Client: My target is translation initiation factor IF-3 from Candidatus Wirthbacteria, possibly a single domain of it: MIKTKQRTNTDIRVPEVRLIDEKGVQLGVVPIAEALRIAEERGLDVVEVSPQAVPPVCKIQNYDKLRYERKKQEEKARKMTRKQELKEIRLTPNTGENDIQIKVNQARKFLEAGDKVSVSIKFMGREITHPQLGKDILQKVKDGLRNVAVVESAPMFERRKLFMIFKPALDEGKK

My starting design is a 63-residue minibinder: MRRRKMTKKERRREIRENLEDIIFLLNALQDMLRTGGSSDKEIEIVLEWILQAIYEIIRYLRA

Computed backbone of the complex, before any changes:
Amino acid sequence: MIKTKQRTNTDIRVPEVRLIDEKGVQLGVVPIAEALRIAEERGLDVVEVSPQAVPPVCKIQNYDKLRYERKKQEEKARKMTRKQELKEIRLTPNTGENDIQIKVNQARKFLEAGDKVSVSIKFMGREITHPQLGKDILQKVKDGLRNVAVVESAPMFERRKLFMIFKPALDEGKK
Amino acid sequence: MRRRKMTKKERRREIRENLEDIIFLLNALQDMLRTGGSSDKEIEIVLEWILQAIYEIIRYLRA
Repeated sequence: MIKTKQRTNTDIRVPEVRLIDEKGVQLGVVPIAEALRIAEERGLDVVEVSPQAVPPVCKIQNYDKLRYERKKQEEKARKMTRKQELKEIRLTPNTGENDIQIKVNQARKFLEAGDKVSVSIKFMGREITHPQLGKDILQKVKDGLRNVAVVESAPMFERRKLFMIFKPALDEGKK
Repeated sequence: MRRRKMTKKERRREIRENLEDIIFLLNALQDMLRTGGSSDKEIEIVLEWILQAIYEIIRYLRA
């Protein structure tokens, strides 16, 4: 976080200011909207140089620091790329409908954050003799995630688990 | 995502894991046939998962 020492432009939240133009000419007490208009007409910025005055004193100037900070913030936002992770959500063939919906909501949050989600159903003992239960649950999860995800990996059985992998649909939609 | 080439030891471990799944699924299939409580579709699903595991073993052998 960059420390901001002076308020500029729309950060100035008072109704009136004492305005000094870029040449040092005092323009008197004006509404903040008028100060912003004058600065915009001249291609310059309004900088609050004396916040303790009543009304605060502002100066019209070419504020290189404001432009630098705005550009730096835009670069930081662009560079704030979360490392994409693979989150795991675990169910069983006997998971009830309410619990399925809880897991779907959890998966949705991960996908909306940009992460991939592996949804797995672990088969224990005699549960494997009813494999359709697991496939039915995966279908319900797939249906519940239709608006936020695409299937990256179709259902596979591995290590006594039936699983599929979802990725965020936002990457697909931007193309 | 960086895909690392597997060592021979790692590849053999994955083959063993897939074999364990096949054994588990074959035991399940025997139980399904003995009890008669599973539909033909359910039997087909288990067979498809067995086939998948066999193909994974073949893939690891060819890697």

How does it sit on the target?

Consultant: Everything I say about structures and binding comes from computational predictions rather than measurements. The binder lays two helices across a target helix, a strand and their neighbouring loops.

On the binder's first helix, Phe24, Leu25 and Ala28 gather around target Ile128. Binder Asp21 hydrogen-bonds to the backbone of target Arg159 and Arg160. Binder Glu14 and Glu17 form salt bridges with target Arg159, and binder Asp31 with target Arg126. On the second helix, Glu42, Ile45 and Trp49 cover target Pro131, while binder Gln52 hydrogen-bonds to the backbone of target Phe157.

Client: By your best estimate, does changing binder alanine 28 to aspartate strengthen, weaken or preserve binding?

Consultant: It weakens it greatly, by this estimate. Ala28 rests against target Ile128, whereas the mutant cannot be placed reliably on the target. The likely trouble is a larger, charged group forced against a hydrophobic side chain, where it would shed water without finding a partner. Alanine stays.

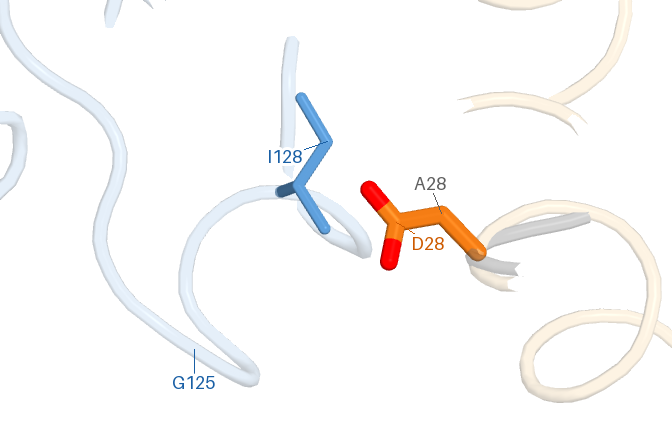
Alanine 28 to aspartate, overlaid on the earlier pose near target Gly125 and Ile128, with the old side chain gray, the new one orange and target residues blue. Only one of the repeated predictions is pictured each time, with dashes for its possible hydrogen bonds; some don't hold up in repeat predictions, and the text doesn't count them.

Client: How does lysine 41 to threonine alter the way the binder recognises the target?

Consultant: Predicted recognition is essentially unchanged. On the second helix, either side chain only grazes target Gln132, so there seems little to gain or lose. Lysine is kept.

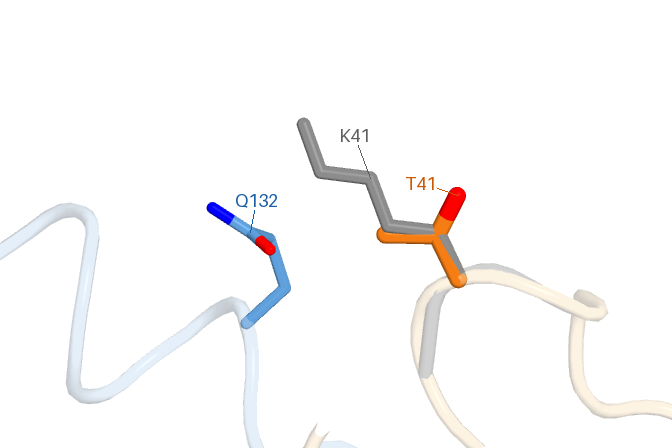
Lysine 41 to threonine, beside target Gln132.

Client: Is glutamate 56 to arginine expected to increase affinity for the target?

Consultant: Yes, an increase is expected. Glu56, on the second helix, scarcely reaches target Met156. Arginine hydrogen-bonds to the backbone of target Phe157 and lies against target Glu158. Its length and hydrogen-bond donors probably suit this strand, as may a positive charge near the target's glutamate.

Some contacts disappear: binder Glu17 and Asp21 stop packing against target Arg159 and Phe157 respectively, and binder Ser38 loses its hydrogen bond to the backbone of target Thr129. Even so, this mutant becomes the best design so far, and Arg56 carries forward.

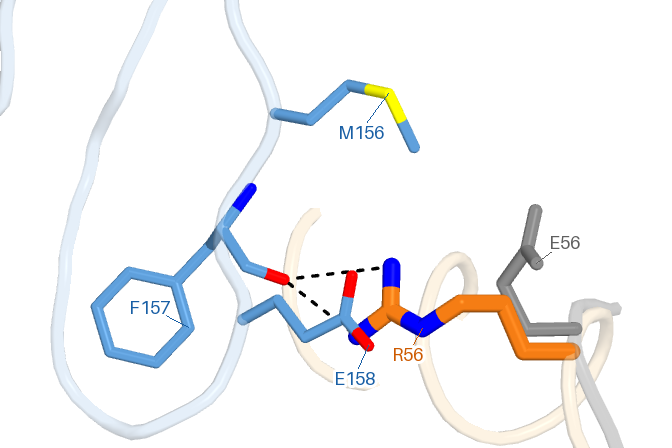
Glutamate 56 to arginine, with target Met156, Phe157 and Glu158.

Client: After changing tryptophan 49 to phenylalanine, how well does this binder bind?

Consultant: Probably about as well as before, the model suggests. The smaller ring keeps tryptophan's contacts with target Ile128, Pro131, Phe157 and Leu162 but misses target Phe123, and binder Ala28 eases off target Ile128. Phenylalanine apparently covers enough of this hydrophobic patch, but with no gain, tryptophan remains.

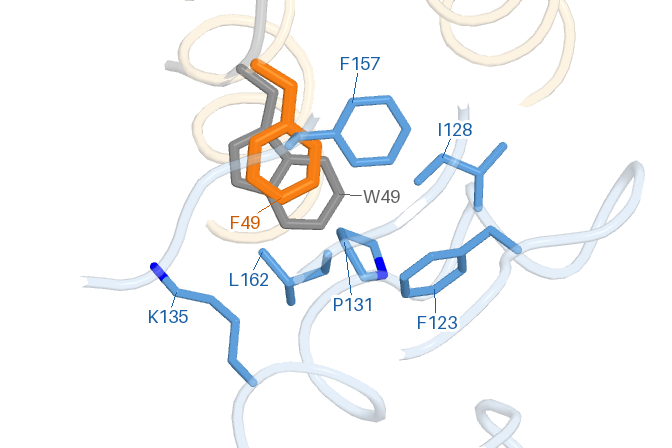
Tryptophan 49 to phenylalanine, among target Phe123, Ile128, Pro131, Phe157 and Leu162.

Client: Would you estimate that glutamate 14 to methionine strengthens, weakens or preserves binding?

Consultant: It preserves it, by this estimate. Glu14 pairs with target Arg159 but also sits near the like charge of target Glu158. Methionine only brushes both, so losing an attraction and a repulsion together may cancel out. The substitution is not adopted.

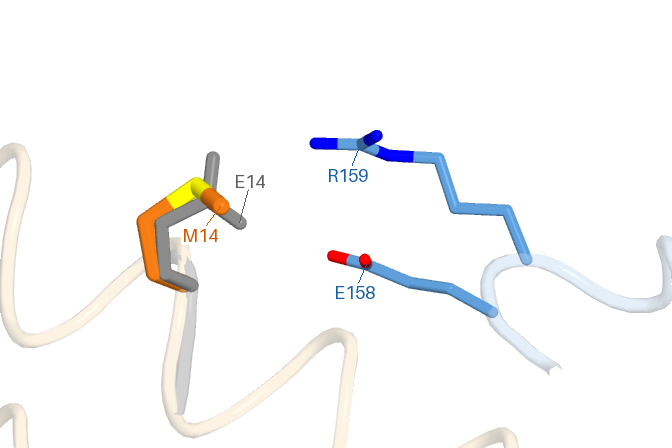
Glutamate 14 to methionine, near target Glu158 and Arg159.

Client: How does glutamate 42 to asparagine alter recognition?

Consultant: Recognition stays about the same in the prediction. Asparagine keeps the packing against target Pro131 and adds a hydrogen bond to the backbone of target Gln132. That bond may merely replace one made to water. Glu42 is retained.

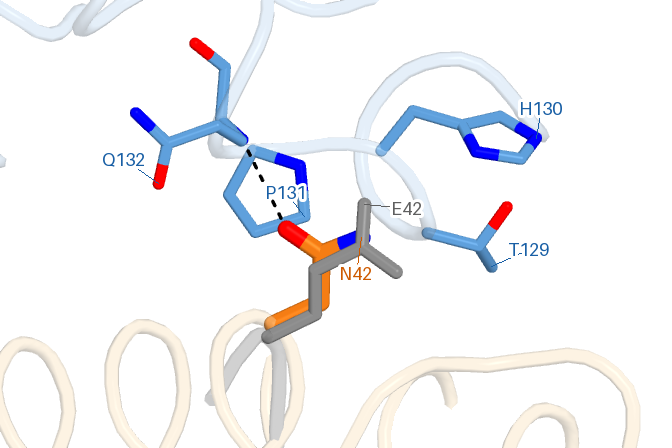
Glutamate 42 to asparagine, with target Thr129, His130, Pro131 and Gln132.

Client: Is alanine 28 to glycine expected to increase affinity?

Consultant: Yes, higher affinity is expected. Alanine's methyl group presses on target Ile128, while glycine makes only glancing contact with target Ile128 and Thr129. Elsewhere, binder Phe24 now reaches target Phe123, and the starting design's salt bridge between binder Asp31 and target Arg126 reappears.

Glycine usually costs a helix some stability, but here removing the methyl may let the neighbours settle more snugly. A cramped spot would also fit the result with aspartate. The best design so far now carries Gly28 and Arg56.

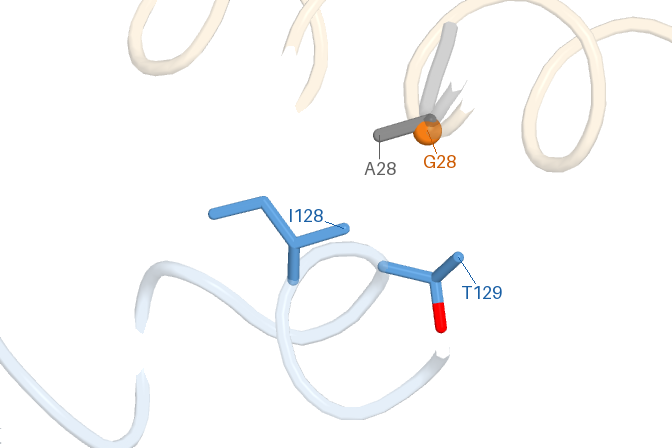
Alanine 28 to glycine, beside target Ile128 and Thr129.

Client: After phenylalanine 24 to asparagine, how well does it bind?

Consultant: Probably less well than before, according to the prediction. The ring of Phe24 lies against target Phe123, Ile128, Phe157 and Arg160, whereas the small, polar asparagine just skims that arginine. Binder Glu17 regains its packing against target Arg159, and binder Arg56 forms a salt bridge with target Glu158, but these apparently cannot replace the buried hydrophobic surface. Phenylalanine stays.

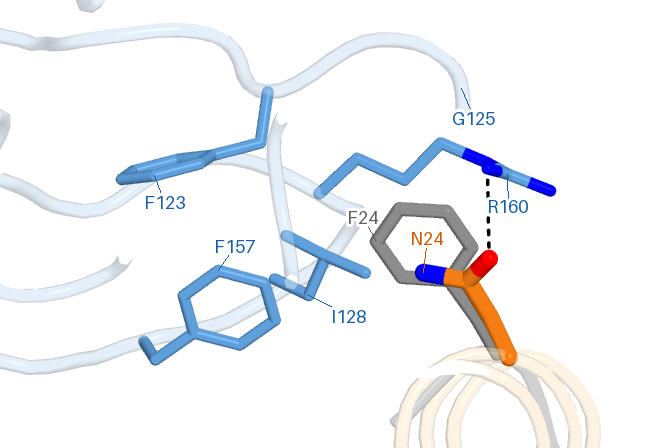
Phenylalanine 24 to asparagine, among target Phe123, Ile128, Phe157 and Arg160.

Client: What is your estimate for aspartate 21 to tyrosine: stronger, weaker or preserved binding?

Consultant: Far weaker, by this estimate. Asp21 nestles against target Arg159 and hydrogen-bonds to the backbone of target Arg159 and Arg160. With tyrosine, no trustworthy arrangement of the complex emerges. A short carboxylate is well suited to accepting bonds from a loop's backbone amides, and a bulky ring probably cannot reproduce that geometry. Aspartate is kept.

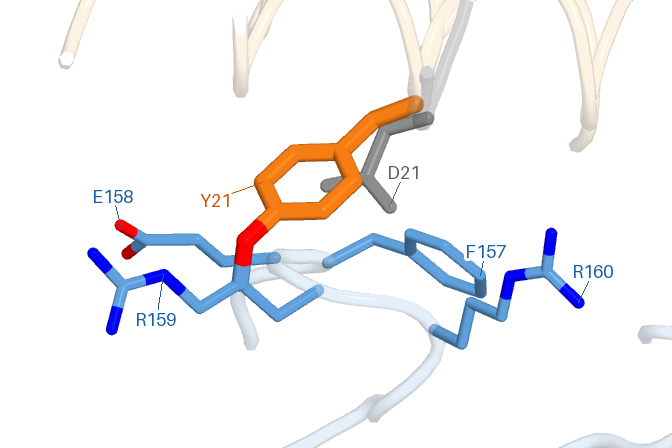
Aspartate 21 to tyrosine, with target Phe157, Glu158, Arg159 and Arg160.

Client: What does valine 46 to leucine do to recognition?

Consultant: Modelled recognition is much the same. Val46, on the second helix, touches target Pro131, and the longer leucine also reaches target Ile128. Either hydrophobic side chain seems to fit, but the extra reach brings no clear benefit, so valine remains.

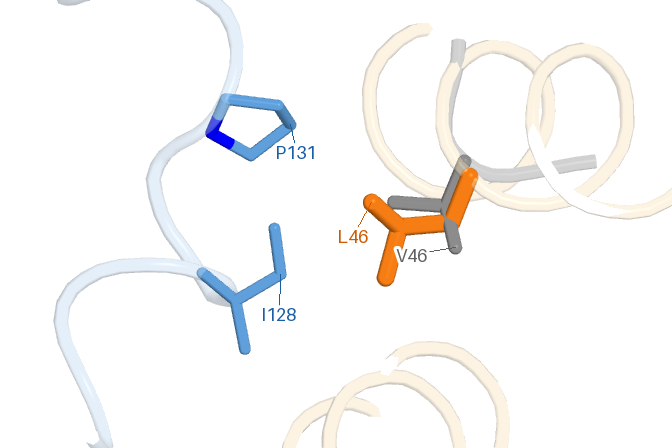
Valine 46 to leucine, beside target Ile128 and Pro131.

Client: With Gly28 now in the binder, is glutamate 14 to methionine expected to increase affinity?

Consultant: No, no real change is expected. Again, methionine gives up the salt bridge to target Arg159 while removing a negative charge near target Glu158. The trade still looks even, and Glu14 stays.

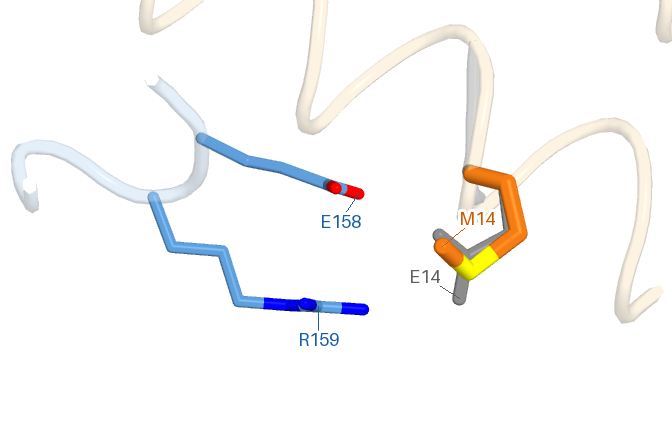
Glutamate 14 to methionine, with target Glu158 and Arg159.

Client: After aspartate 31 to glutamine, how well does the binder bind?

Consultant: It is predicted to bind about as well as before. The salt bridge with target Arg126 gives way to packing against target Thr129. Either the new contact compensates or the charge pair contributes little, as is common when water can reach it. Asp31 is retained.

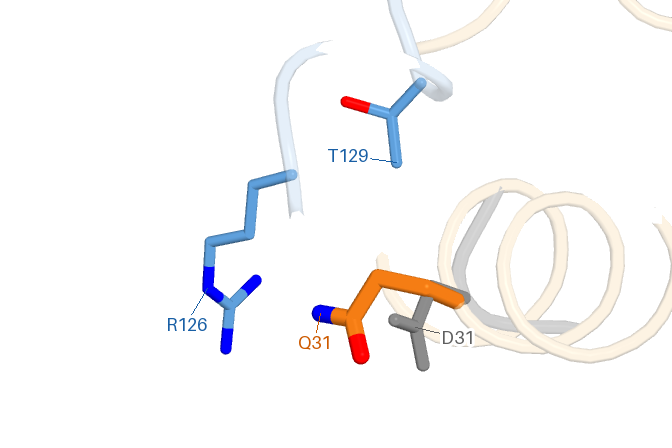
Aspartate 31 to glutamine, near target Arg126 and Thr129.

Client: Does glutamate 17 to aspartate strengthen, weaken or preserve binding, in your estimate?

Consultant: It preserves it, by this estimate. In the best design so far, Glu17 has only marginal contact with target Arg159, as does the shorter aspartate. The charge is the same and little else changes, so glutamate stays.

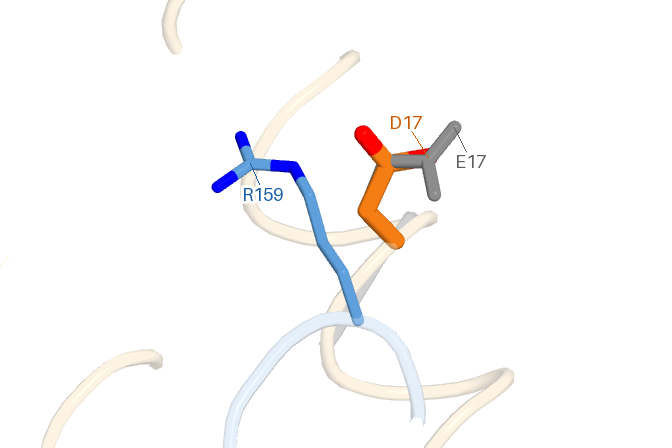
Glutamate 17 to aspartate, beside target Arg159.

Client: How does glutamate 42 to alanine affect recognition of the target?

Consultant: Computed recognition is effectively unchanged. Even alanine keeps the contact with target Pro131. Binder Ile45 picks up target Gln132, while binder Asp31 loses its salt bridge to target Arg126. Together with the asparagine mutant, this suggests that position 42 needs neither charge nor length. The substitution is not carried forward.

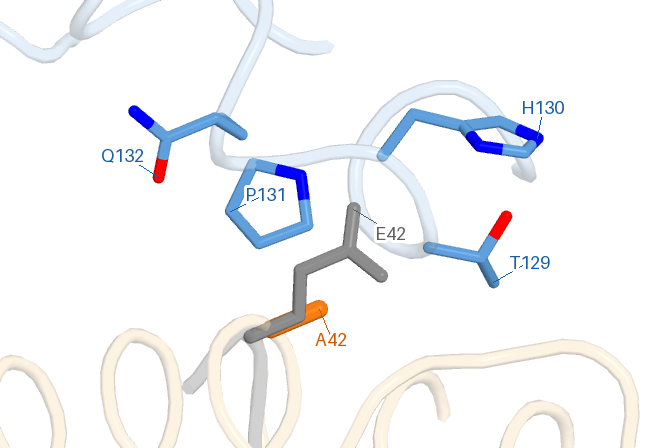
Glutamate 42 to alanine, with target Thr129, His130, Pro131 and Gln132.

Client: Should I expect lysine 41 to glutamate to increase affinity?

Consultant: No, affinity is expected to stay about level. Neither side chain holds a lasting contact with the target here, which probably explains why reversing the charge is tolerated. Binder Arg56 gains a salt bridge with target Glu158, without evident benefit. Lys41 remains.

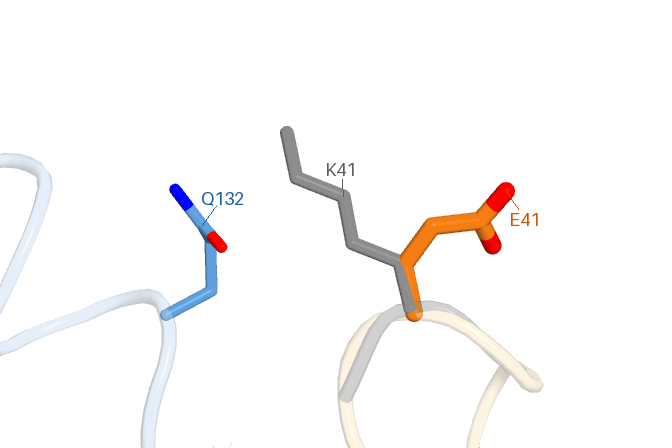
Lysine 41 to glutamate, shown with target Gln132.

Client: After aspartate 21 to tryptophan, how well does it bind?

Consultant: Probably far less well, going by the prediction. Aspartate's hydrogen bonds to the backbone of target Arg159 and Arg160 have no known replacement, because the mutant's position on the target is too uncertain to read contacts from. As with tyrosine, I infer that a large aromatic group sacrifices those bonds and crowds the loop. Asp21 stays.

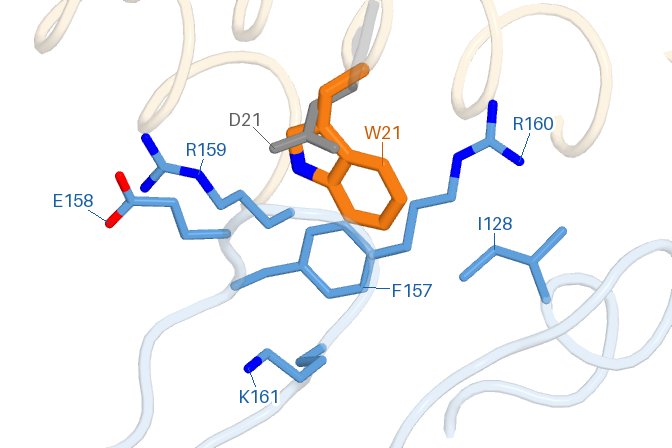
Aspartate 21 to tryptophan, overlaid on the earlier pose near target Ile128 and Phe157 through Lys161.

Client: Would isoleucine 45 to methionine strengthen, weaken or preserve binding?

Consultant: Binding is preserved, by this estimate. Ile45 lies against target Pro131 and Lys135. Methionine keeps both and adds target Gln132, which binder Glu42 now meets too. A flexible hydrophobic chain seems to serve as well as a branched one, and isoleucine is kept.

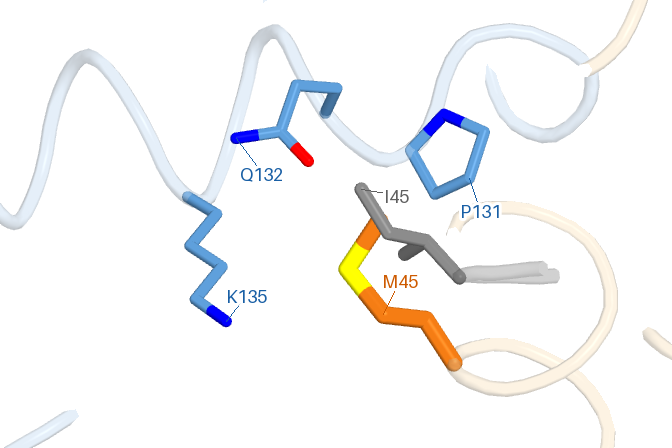
Isoleucine 45 to methionine, with target Pro131, Gln132 and Lys135.

Client: How does tryptophan 49 to isoleucine alter recognition?

Consultant: Predicted recognition worsens sharply. Trp49 spans target Phe123, Ile128, Pro131, Lys135, Phe157 and Leu162, and of these isoleucine retains only Phe157. Binder Gln52 also loses its hydrogen bond to that residue's backbone.

Other contacts shift: binder Asp21 meets target Phe157, binder Phe24 meets target Gly125, binder Ser38 bonds to the backbone of target Thr129, and binder Glu14 is no longer close to target Glu158. These do not make up the loss. Since phenylalanine is tolerated at position 49, the patch probably needs a broad aromatic ring, beyond hydrophobicity alone. Tryptophan stays.

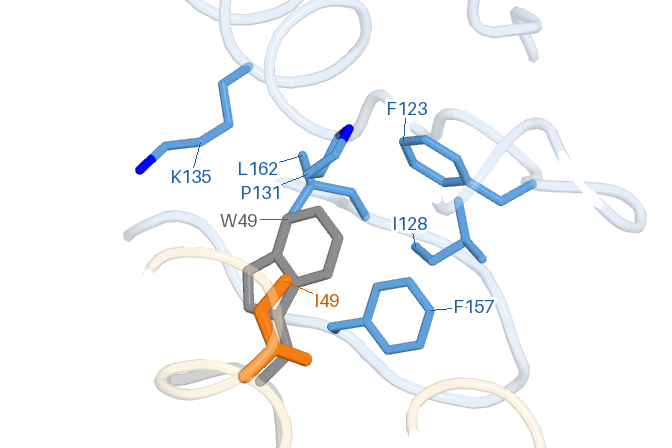
Tryptophan 49 to isoleucine, among target Phe123, Ile128, Pro131, Lys135, Phe157 and Leu162.

Client: Is lysine 8 to arginine expected to increase affinity?

Consultant: No, no appreciable change is expected. This position lies early in the first helix, where neither positive side chain makes a consistent contact with the target. Lysine is retained.

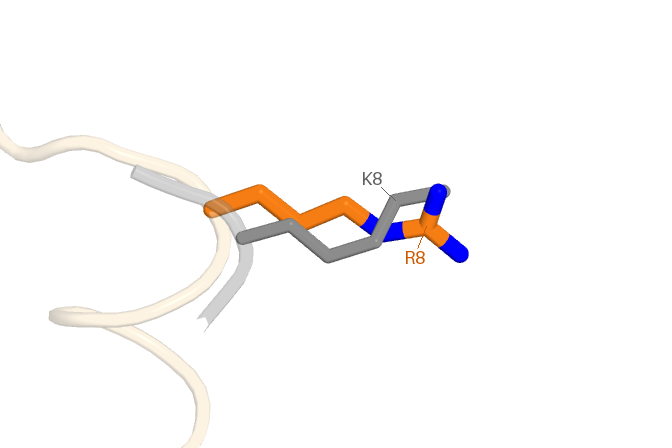
Lysine 8 to arginine, with no target residue near enough to be drawn.

Client: Which design comes out best overall?

Consultant: The one combining glutamate 56 to arginine with alanine 28 to glycine. It is predicted to bind far better than the starting design, and its interface is modelled with confidence.

Its sequence is: MRRRKMTKKERRREIRENLEDIIFLLNGLQDMLRTGGSSDKEIEIVLEWILQAIYRIIRYLRA

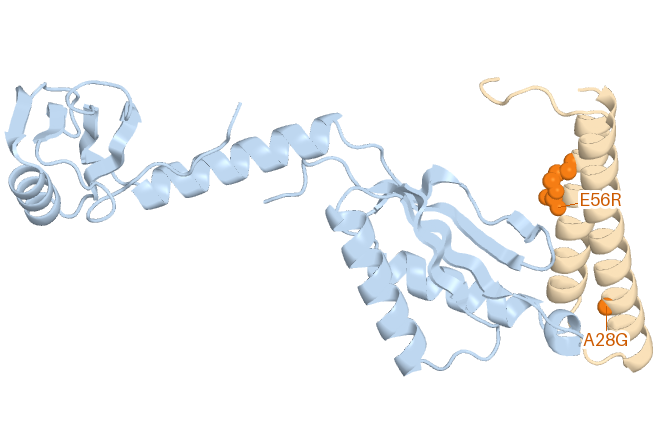
The whole final complex, with the target pale blue, the binder pale orange and the substituted positions, Gly28 and Arg56, as orange spheres.

Client: So what does this target want from a binder?

Consultant: The predictions favor an aromatic core flanked by hydrogen bonds to the target's backbone. Binder Phe24 and Trp49, with Leu25 alongside, cover the hydrophobic patch around target Phe123, Ile128 and Phe157, and phenylalanine also serves at 49. Binder position 21 does best with the short aspartate, bonding to the target loop at Arg159 and Arg160. At binder position 56, arginine is favored over glutamate, joining binder Gln52 on the backbone of target Phe157. At 28, facing target Ile128, glycine is the best of the residues tried.

There is more freedom around that core. Binder positions 45 and 46 accept the other hydrophobic side chains tried, and the substitutions at 8, 14, 17, 31, 41 and 42 make little predicted difference, even when salt bridges come or go. The predictions argue against aspartate at 28, bulky aromatics at 21, a small polar residue at 24, and trading the ring at 49 for a branched aliphatic side chain.